# Editing a minibinder against a Cytophagales tautomerase-like protein

The starting design was a 67-residue minibinder that sat with its strands, a helix and nearby loops against a tautomerase cis-CaaD-like domain-containing protein from Cytophagales. All structures and binding outcomes here were computed, not measured.

Target sequence: MPVYSILSTKKLSALQKERVAKAVTDVHCDNTGAPSFLVTVLFQSGYPLQDKKNIQILGNIRKDGNRTPAMIEQLRQRMVQAVADALGFPLWRVDLDFLGVQSYWVWEIGQVVPPPGQEEGSFRATNTNPSRRVHR

Starting binder: LDPRIERIRIQIGVNLYGPTANVTVYLKPGVDPGEPRAREALRDIYEVVDAAARRSDIQPVRVQFRN

Folding the sequences together gives this model.
């Protein structure tokens, strides 16, 4: 977990998707300590957005455990800035809303997901890609 | 389909390493996600989807409830 849905008015190129996926993942992992393997990005285009927005991000994240409102607001601000930069949009063209989930509502890596701050094993951060070899 | 489940949504996304699967399980009104039978159904869905996803090198699989 998490899942970030990138809703855009126009189709994003493959390069744009790569830049956004990296930006989203780096910000999320830096601010939460999550492993990059568990950060999922979804792309959906053709969405008419309000207030002249080009991008609406919906962040489905765990909001239990050690995650405070202040930490979540900092994550939101940094995420909006990073995606705007990755796509070359002015900041006001990008928005983000978080949708919270309880950790025990989620299965991942063969088990119920631990609350934030109680992660062990495969749920702890790494700087490498363990995923493709973990399921041998 | 399990009688506690209203519908299931499967989405293919990406992480930095390749394709991933996000499965959202919508429970019928009044069903408690913590109840043992709902949790067994969630685990069963996870195992089926994970097995199928491994055949296509889609990982990780994530299954979550939503009301």
């Amino acid at each position: 977990m998490p899942v970030y849905s990138i809703l855009s008015t126009k189709k994003l190129s493959a390069l744009q998707k790569e830049r956004v996926a990296k930006a989203v993942t780096d910000v999320h992992c830096d601010n939460t300590g999550a492993p990059s393997f568990l950060v999922t990005v979804l792309f959906q285009s053709g969405y008419p957005l309000q207030d002249k927005k080009n991008i609406q991000i919906l962040g489905n994240i765990r909001k239990d455990g050690n995650r405070t409102p202040a930490m979540i607001e900092q994550l939101r601000q940094r995420m909006v800035q990073a995606v705007a930069d990755a796509l070359g949009f002015p900041l006001w063209r990008v928005d983000l809303d978080f949708l919270g989930v309880q950790s025990y509502w989620v299965w991942e890596i063969g088990q119920v997901v631990p609350p934030p701050g109680q992660e062990e094993g495969s749920f702890r951060a790494t700087n490498t890609n363990p995923s493709r070899r973990v399921h041998r | 389909l399990d009688p506690r489940i209203e519908r299931i949504r499967i989405q293919i996304g990406v992480n930095l390493y390749g394709p991933t699967a996000n499965v959202t399980v919508y429970l019928k009104p009044g069903v408690d996600p913590g109840e043992p039978r709902a949790r067994e159904a969630l685990r069963d869905i996870y195992e089926v989807v994970d097995a199928a996803a491994r055949r296509s090198d889609i990982q990780p699989v994530r299954v979550q409830f939503r009301n």

Binder Val14 paired its backbone with target Val41, while binder Val63 and Phe65 did the same with target Trp107 and Trp105, respectively. From the binder's helix, Leu42, Arg43 and Tyr46 gathered around target Trp107. Another aromatic landmark, target Phe37, met binder Asn15, Tyr17, Gln59 and Pro60.

Each variant was made from, and compared with, the best binder so far, called the template.

## Variant 1

With Gln59 to Thr and Pro60 to Leu, predicted binding was weaker. Leucine kept proline's contacts with target Phe37 and Leu38, but threonine gave up glutamine's contacts with target Phe37 and Ser131. That loss may have mattered in this setting, although the edits were not separated. The starting design remained the template.

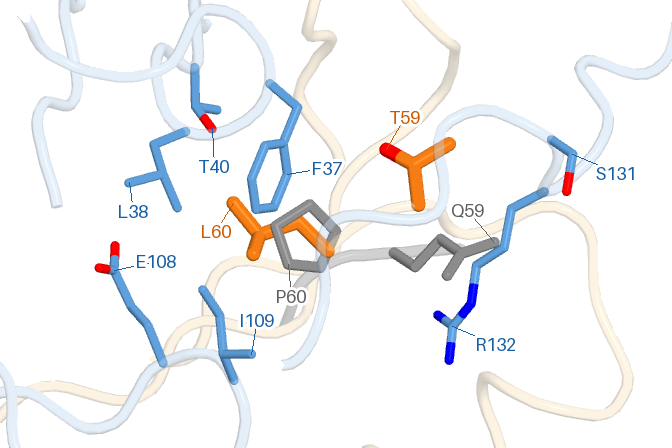
Pro60 to Leu and Gln59 to Thr near target Phe37, Leu38 and Ser131, with old side chains gray, new ones orange and target residues blue. In every panel, a dashed line is a polar contact in that particular model; only those that persist from model to model count as bonds in the text.

## Variant 2

Pro60 to Leu, this time with Arg62 to Thr, improved predicted binding. Leucine reached beyond target Phe37 and Leu38 to Glu108, Ile109 and His135. Arginine had lain across target Met1, Val3, Val106 and Glu108, whereas threonine touched only Glu108 and hydrogen-bonded to it. The shorter side chain may have let the strand settle more closely. Both edits entered the template.

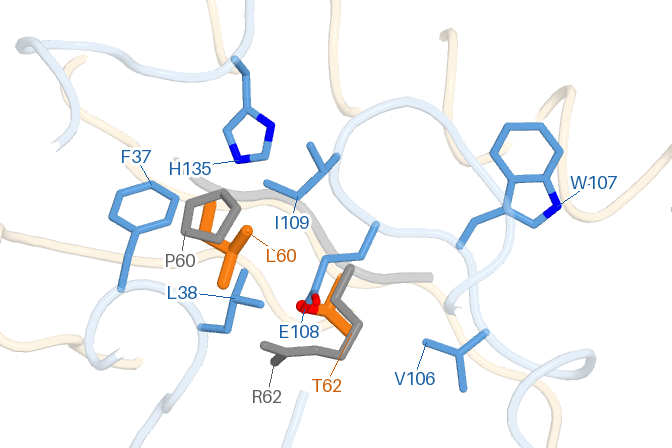
Arg62 to Thr and Pro60 to Leu beside target Phe37, Leu38, Glu108 and Ile109.

## Variant 3

Thr20 to Ser and Asp50 to Thr left predicted binding essentially unchanged. Serine hydrogen-bonded to target Thr40, which the old threonine had only grazed, and binder position 50 had no stable partner before or after. Gains elsewhere may have been offset by lost packing around target Trp107. Neither edit was kept.

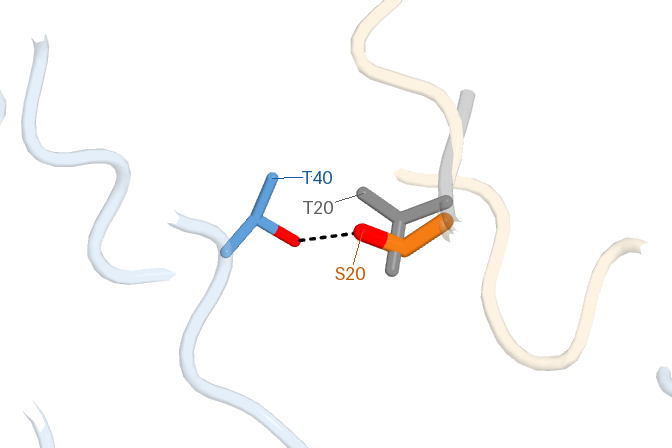
Thr20 to Ser next to target Thr40.

## Variant 4

After Gly13 to Asn and Val63 to Ile, predicted affinity fell sharply, and the binder could not be placed reliably. Glycine had sat lightly against target Val41 and Leu42, and valine had paired with the backbone of target Trp107. Extra bulk might have disturbed either strand pairing, but there were no trustworthy new contacts to check.

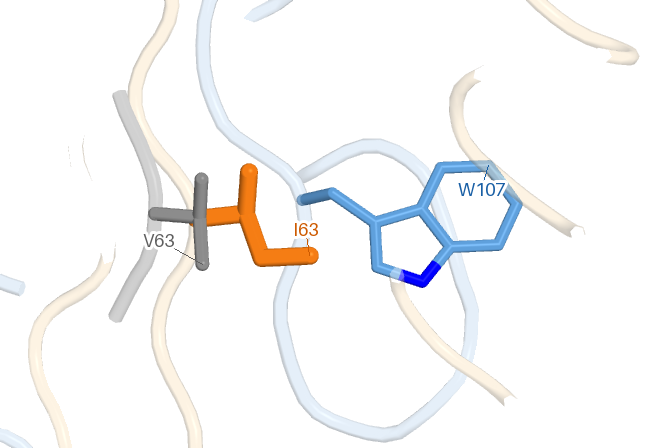
Val63 to Ile with target Trp107.

## Variant 5

Binder Leu42 to Asp and Leu60 to Ala made predicted binding much weaker. Aspartate still touched target Trp107, putting a charge where a nonpolar side chain had met the ring. Alanine merely brushed target Phe37, giving up leucine's wider patch, and the binder shifted. Lost hydrophobic cover at either site could have contributed.

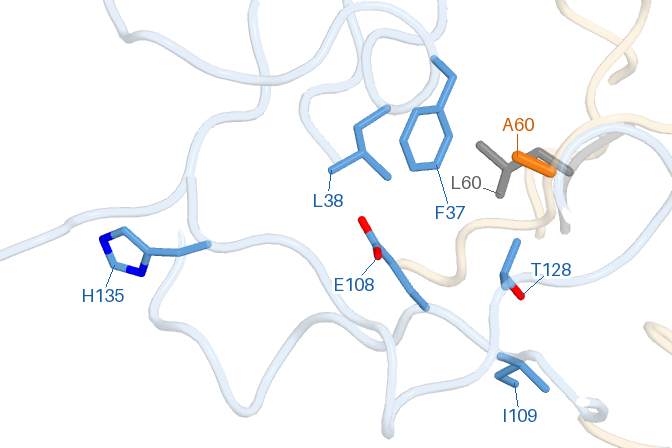
Leu60 to Ala near target Phe37, Leu38, Glu108 and Ile109.

## Variant 6

Val14 to Ala with Leu60 to Phe reduced predicted binding. Alanine preserved the backbone bond to target Val41. Phenylalanine met target Phe37, Leu38 and Glu108 but missed Ile109 and His135, and binder Gln64 came away from target Val106. The rigid ring may have fitted less well than leucine, though alanine could also have cost something.

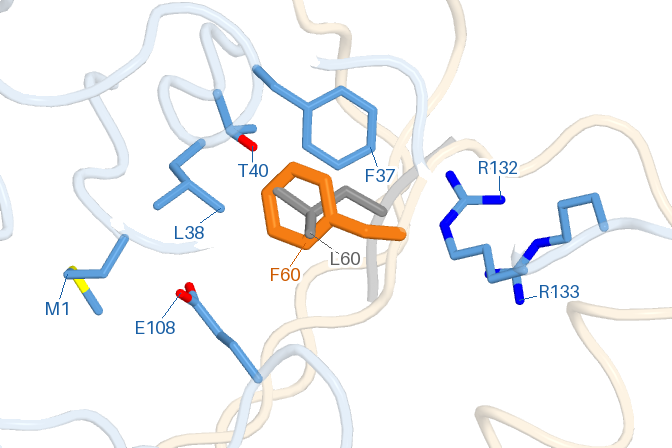
Leu60 to Phe among target Phe37, Leu38 and Glu108.

## Variant 7

With Gln64 to Met and Asn67 to Leu, predicted affinity rose. Methionine traded glutamine's hydrogen bond to target Asn60 for packing against it, kept target Val106 and added target Met1. Leucine rested against target Trp105, which asparagine had hardly reached. These surfaces plausibly suited nonpolar side chains, which shed water more cheaply than amides. Both edits were carried forward.

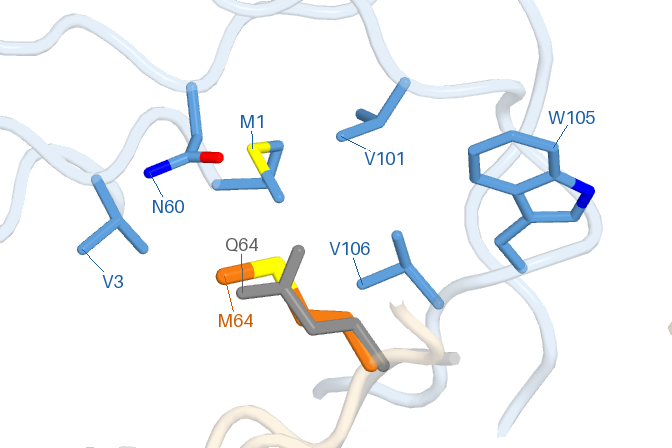
Gln64 to Met beside target Met1, Asn60 and Val106.

## Variant 8

Glu47 to Arg and Gln59 to Thr made no real difference to predicted binding. Binder position 47 had no lasting target contact with either charge. Threonine retained glutamine's contact with target Phe37, unlike in variant 1, which may be why it was tolerated here. The template stayed as it was.

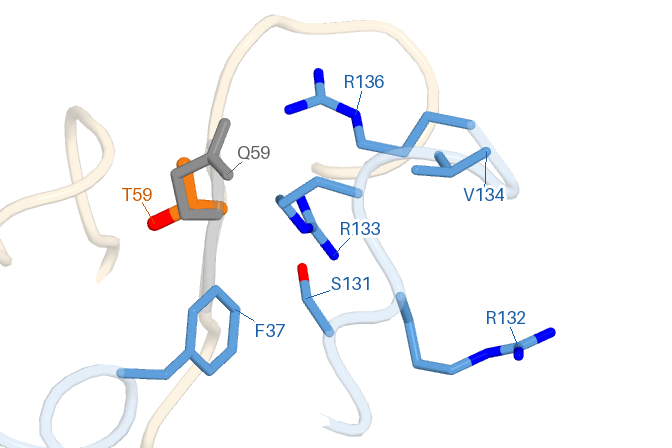
Gln59 to Thr near target Phe37, Ser131 and Arg132.

## Variant 9

When Gln11 to Glu accompanied Gln59 to Thr, predicted affinity held about level. Glutamate stayed against target Leu42 and added a hydrogen bond to target Gln44, while threonine again kept target Phe37. The new bond may only have replaced bonds to water. Neither edit was adopted.

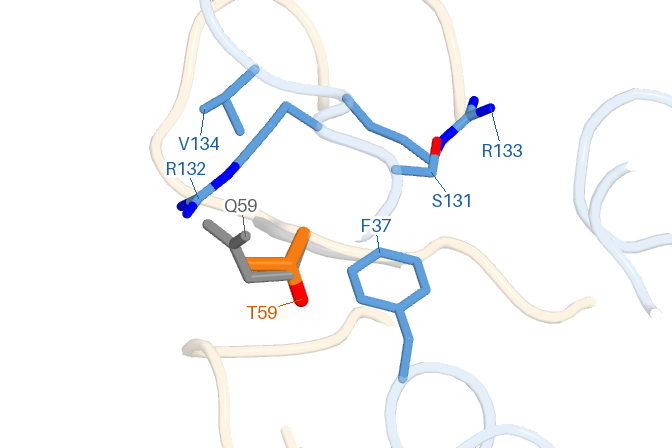
Gln59 to Thr with target Phe37, Arg132 and Val134.

## Variant 10

Binder Leu42 to Glu and Val63 to Ala gave weaker predicted binding. Glutamate remained against target Trp107 and even hydrogen-bonded to it, and alanine kept the backbone pairing with that residue. The contacts alone did not explain the decline; partly burying a charge or losing valine's support for the strand might have.

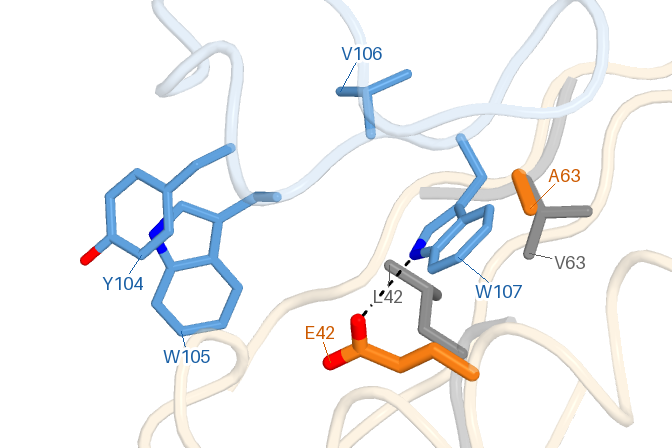
Binder Leu42 to Glu and Val63 to Ala around target Trp105 and Trp107.

## Variant 11

With Asp57 to Glu and Leu60 to Asn, predicted binding was about the same. Binder position 57 lost only a marginal contact with target Val134. Asparagine let go of target Leu38 but kept Phe37 and Glu108, hydrogen-bonding to the latter. A polar bond apparently could stand in for some packing here. The template kept its aspartate and leucine.

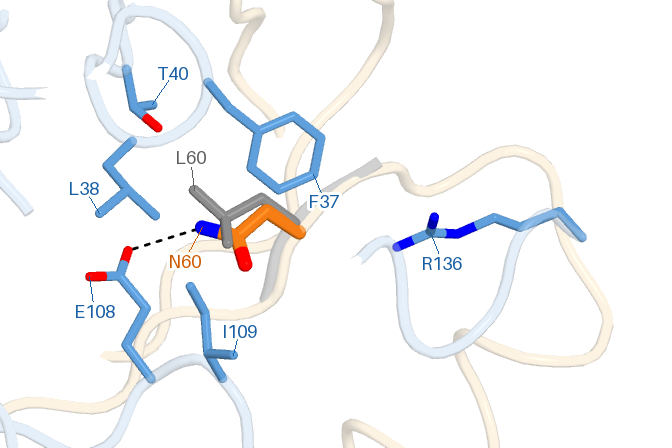
Leu60 to Asn beside target Phe37, Leu38 and Glu108.

## Variant 12

Arg39 to Pro and Ala53 to Leu greatly reduced predicted binding. Arginine had only skimmed target Tyr104, Trp107 and Val112, as alanine had target Arg132, and neither replacement found a steady partner. The binder moved, taking its Tyr46 and Leu60 off target Glu108. Both edits lay in the helix, which proline might have distorted or leucine crowded.

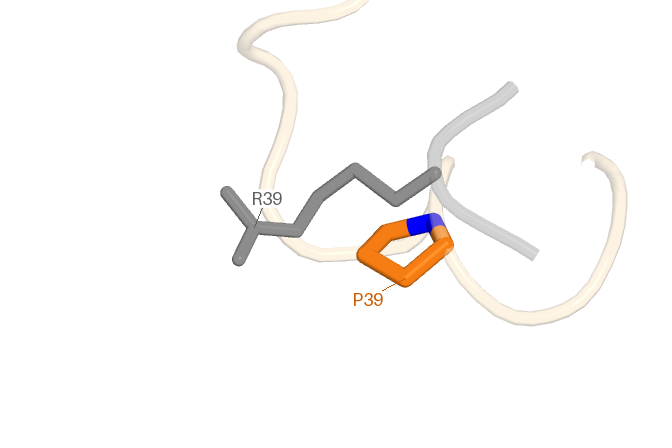
Arg39 to Pro, with the old binder overlaid on the new pose and no target residue close enough to draw.

## Variant 13

Following Tyr46 to Ile and Leu67 to Gln, predicted affinity fell. Tyrosine had touched target Trp107, Glu108 and Gly110 and hydrogen-bonded to the backbone of Ile109 and Gly110. Isoleucine, shorter and without a hydroxyl, kept only Trp107. Glutamine still met target Trp105, so the contacts pointed toward the missing tyrosine, without ruling out a cost from losing leucine.

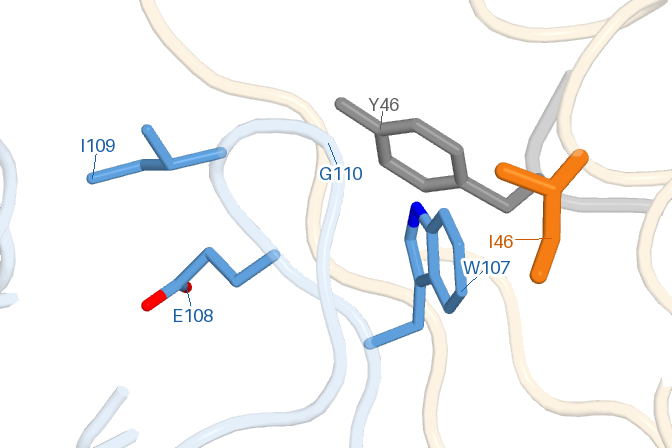
Tyr46 to Ile near target Trp107, Glu108, Ile109 and Gly110.

## Variant 14

Arg43 to Asn and Val63 to Lys left predicted binding far weaker, with no dependable bound arrangement. Both original residues had engaged target Trp107, arginine by packing and valine through its backbone. Shortening one side chain or making the other long and charged may have disrupted this cluster.

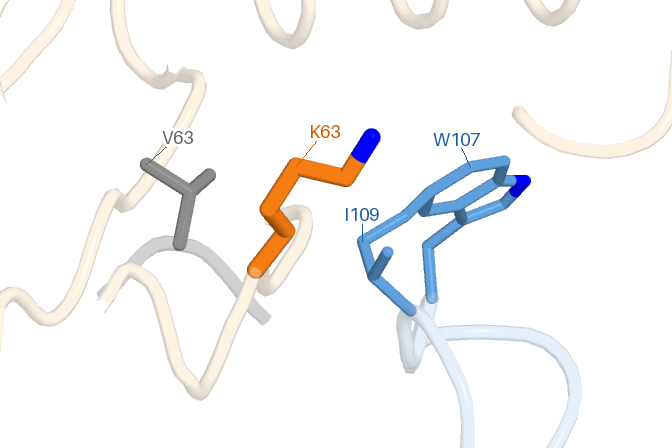
Val63 to Lys with target Trp107 and Ile109.

## Variant 15

With Thr20 to Tyr and Leu60 to Tyr, predicted affinity fell steeply. Binder Tyr20 kept target Thr40, reached Leu38 and hydrogen-bonded to Glu108. Binder Tyr60 stayed on target Phe37 but exchanged Leu38 and Glu108 for Ile109 and Ser131. The two large rings may have competed for a space that suited smaller residues.

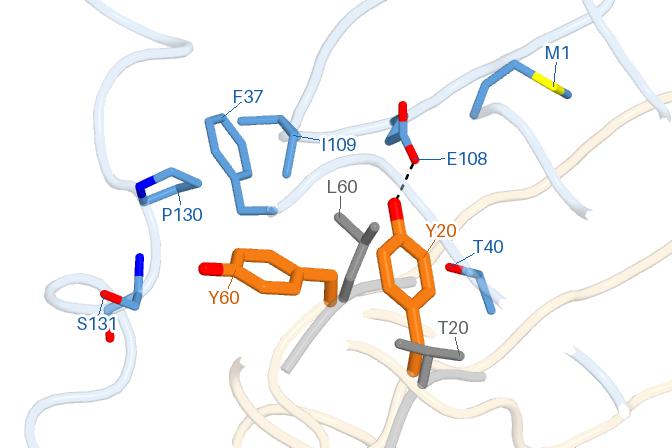
Leu60 to Tyr and Thr20 to Tyr around target Phe37, Thr40 and Glu108.

## Variant 16

Gly18 to Val and Thr20 to Ile produced much weaker predicted binding. Binder position 18 still had no steady target contact, and isoleucine met target Thr40 as threonine had. In the adjoining binder loop, however, Leu16 lost target Lys22 and Tyr17 lost target Ser36. Glycine allows backbone angles that valine resists, so a reshaped turn was one possible cause.

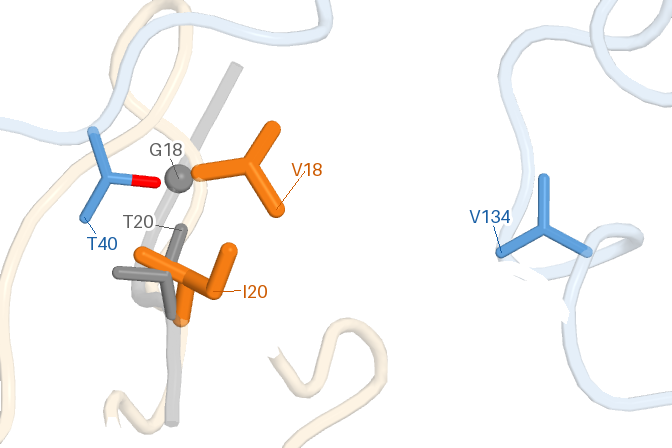
Thr20 to Ile and Gly18 to Val with target Thr40 and Val134.

## Variant 17

Asp50 to Asn, combined with Leu60 to Phe, reduced predicted binding. In this template aspartate formed a salt bridge with target Arg132; neutral asparagine instead met target Val134 and His135, bonding to the latter's backbone. Phenylalanine added target Ile109 and Arg133 to leucine's contacts. The additions seemingly failed to repay the lost charge pair or an awkward ring fit.

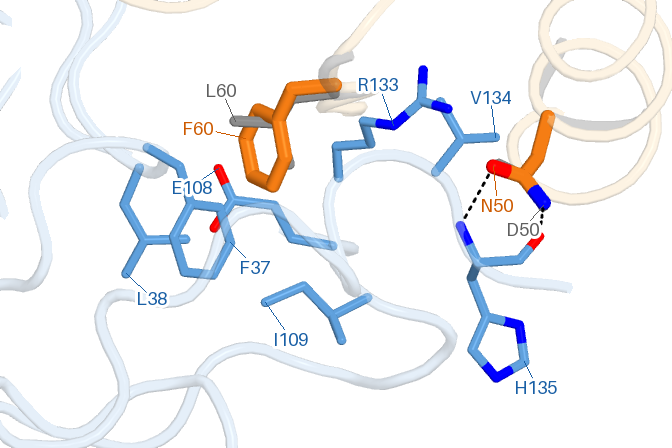
Leu60 to Phe and Asp50 to Asn near target Phe37, Ile109, Val134 and His135.

## Variant 18

After Val14 to Trp and Tyr46 to Arg, predicted binding was greatly reduced. Tryptophan kept the backbone bond to target Val41 and reached Phe43, but arginine held none of tyrosine's contacts from target Trp107 through Gly110, and the binder changed position. This again suggested that the tyrosine mattered, although tryptophan's bulk may have contributed.

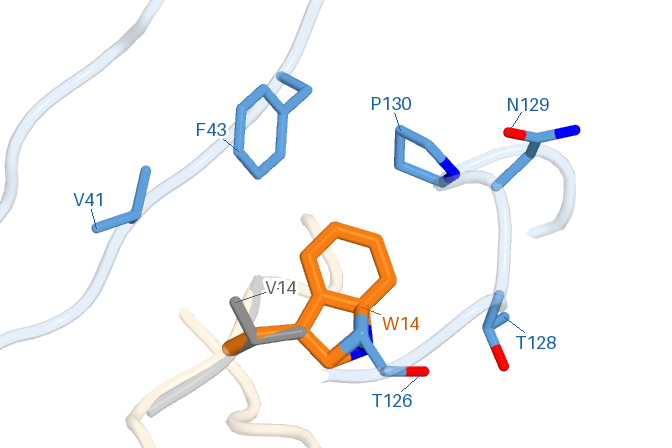
Val14 to Trp near target Val41 and Phe43, with the old binder overlaid on the new pose.

## Variant 19

Gln11 to Phe and Leu16 to Tyr weakened predicted binding. Phenylalanine kept target Leu42 and added Gln44. Tyrosine stayed on target Thr25, left Lys22, hydrogen-bonded to Asp26 and touched Ser36. Binder Tyr17 meanwhile lost its hold on target Ser36, so the new ring may have displaced a useful neighbor. Neither edit was kept.

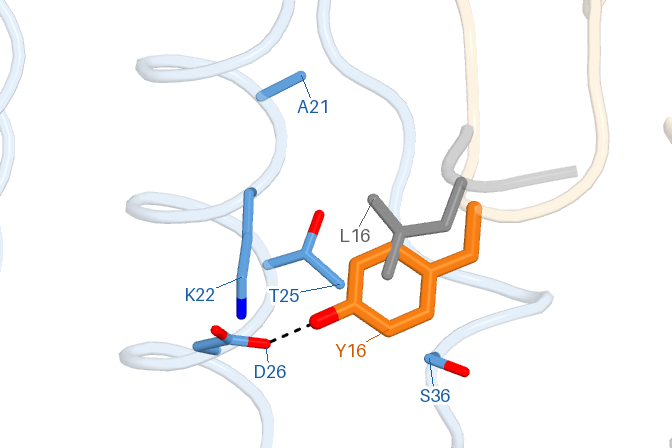
Leu16 to Tyr beside target Lys22, Thr25, Asp26 and Ser36.

## The best design and what this target wants

The best design was variant 7, carrying Pro60 to Leu, Arg62 to Thr, Gln64 to Met and Asn67 to Leu. Its modelled interface was confident, and its predicted binding was far stronger than the starting design's.

Final binder: LDPRIERIRIQIGVNLYGPTANVTVYLKPGVDPGEPRAREALRDIYEVVDAAARRSDIQLVTVMFRL

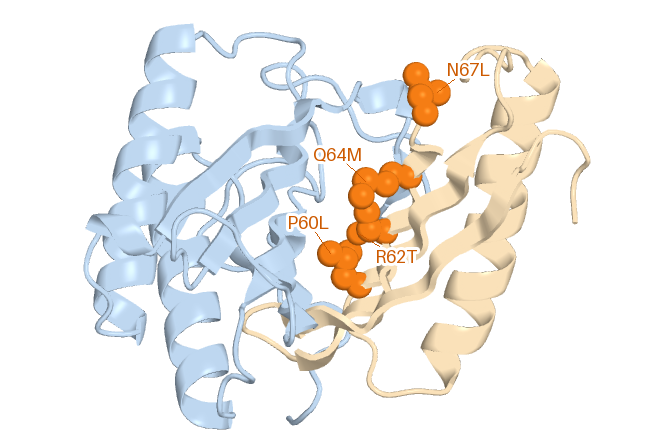
The whole final complex, with the target pale blue, the binder pale orange and side chains that differ from the start as orange spheres.

Because edits came in pairs, single-position preferences are inferences. The predictions favored keeping the backbone pairings of binder Val14, Val63 and Phe65 while tuning the last strand and tail. That meant a medium-sized residue at binder position 60 against target Phe37, a short hydrogen-bonding one at 62 for target Glu108, and nonpolar ones at 64 and 67 for target Val106 and Trp105.

They also favored retaining binder Leu42, Arg43 and Tyr46 around target Trp107, with the tyrosine bonding to the adjoining target backbone, and keeping binder Tyr17 on target Ser36 and binder position 20 small. On the binder, the predictions argued against alanine or aromatic rings at 60, acids at 42, proline at 39, and replacing Gly13, Gly18 or Val63.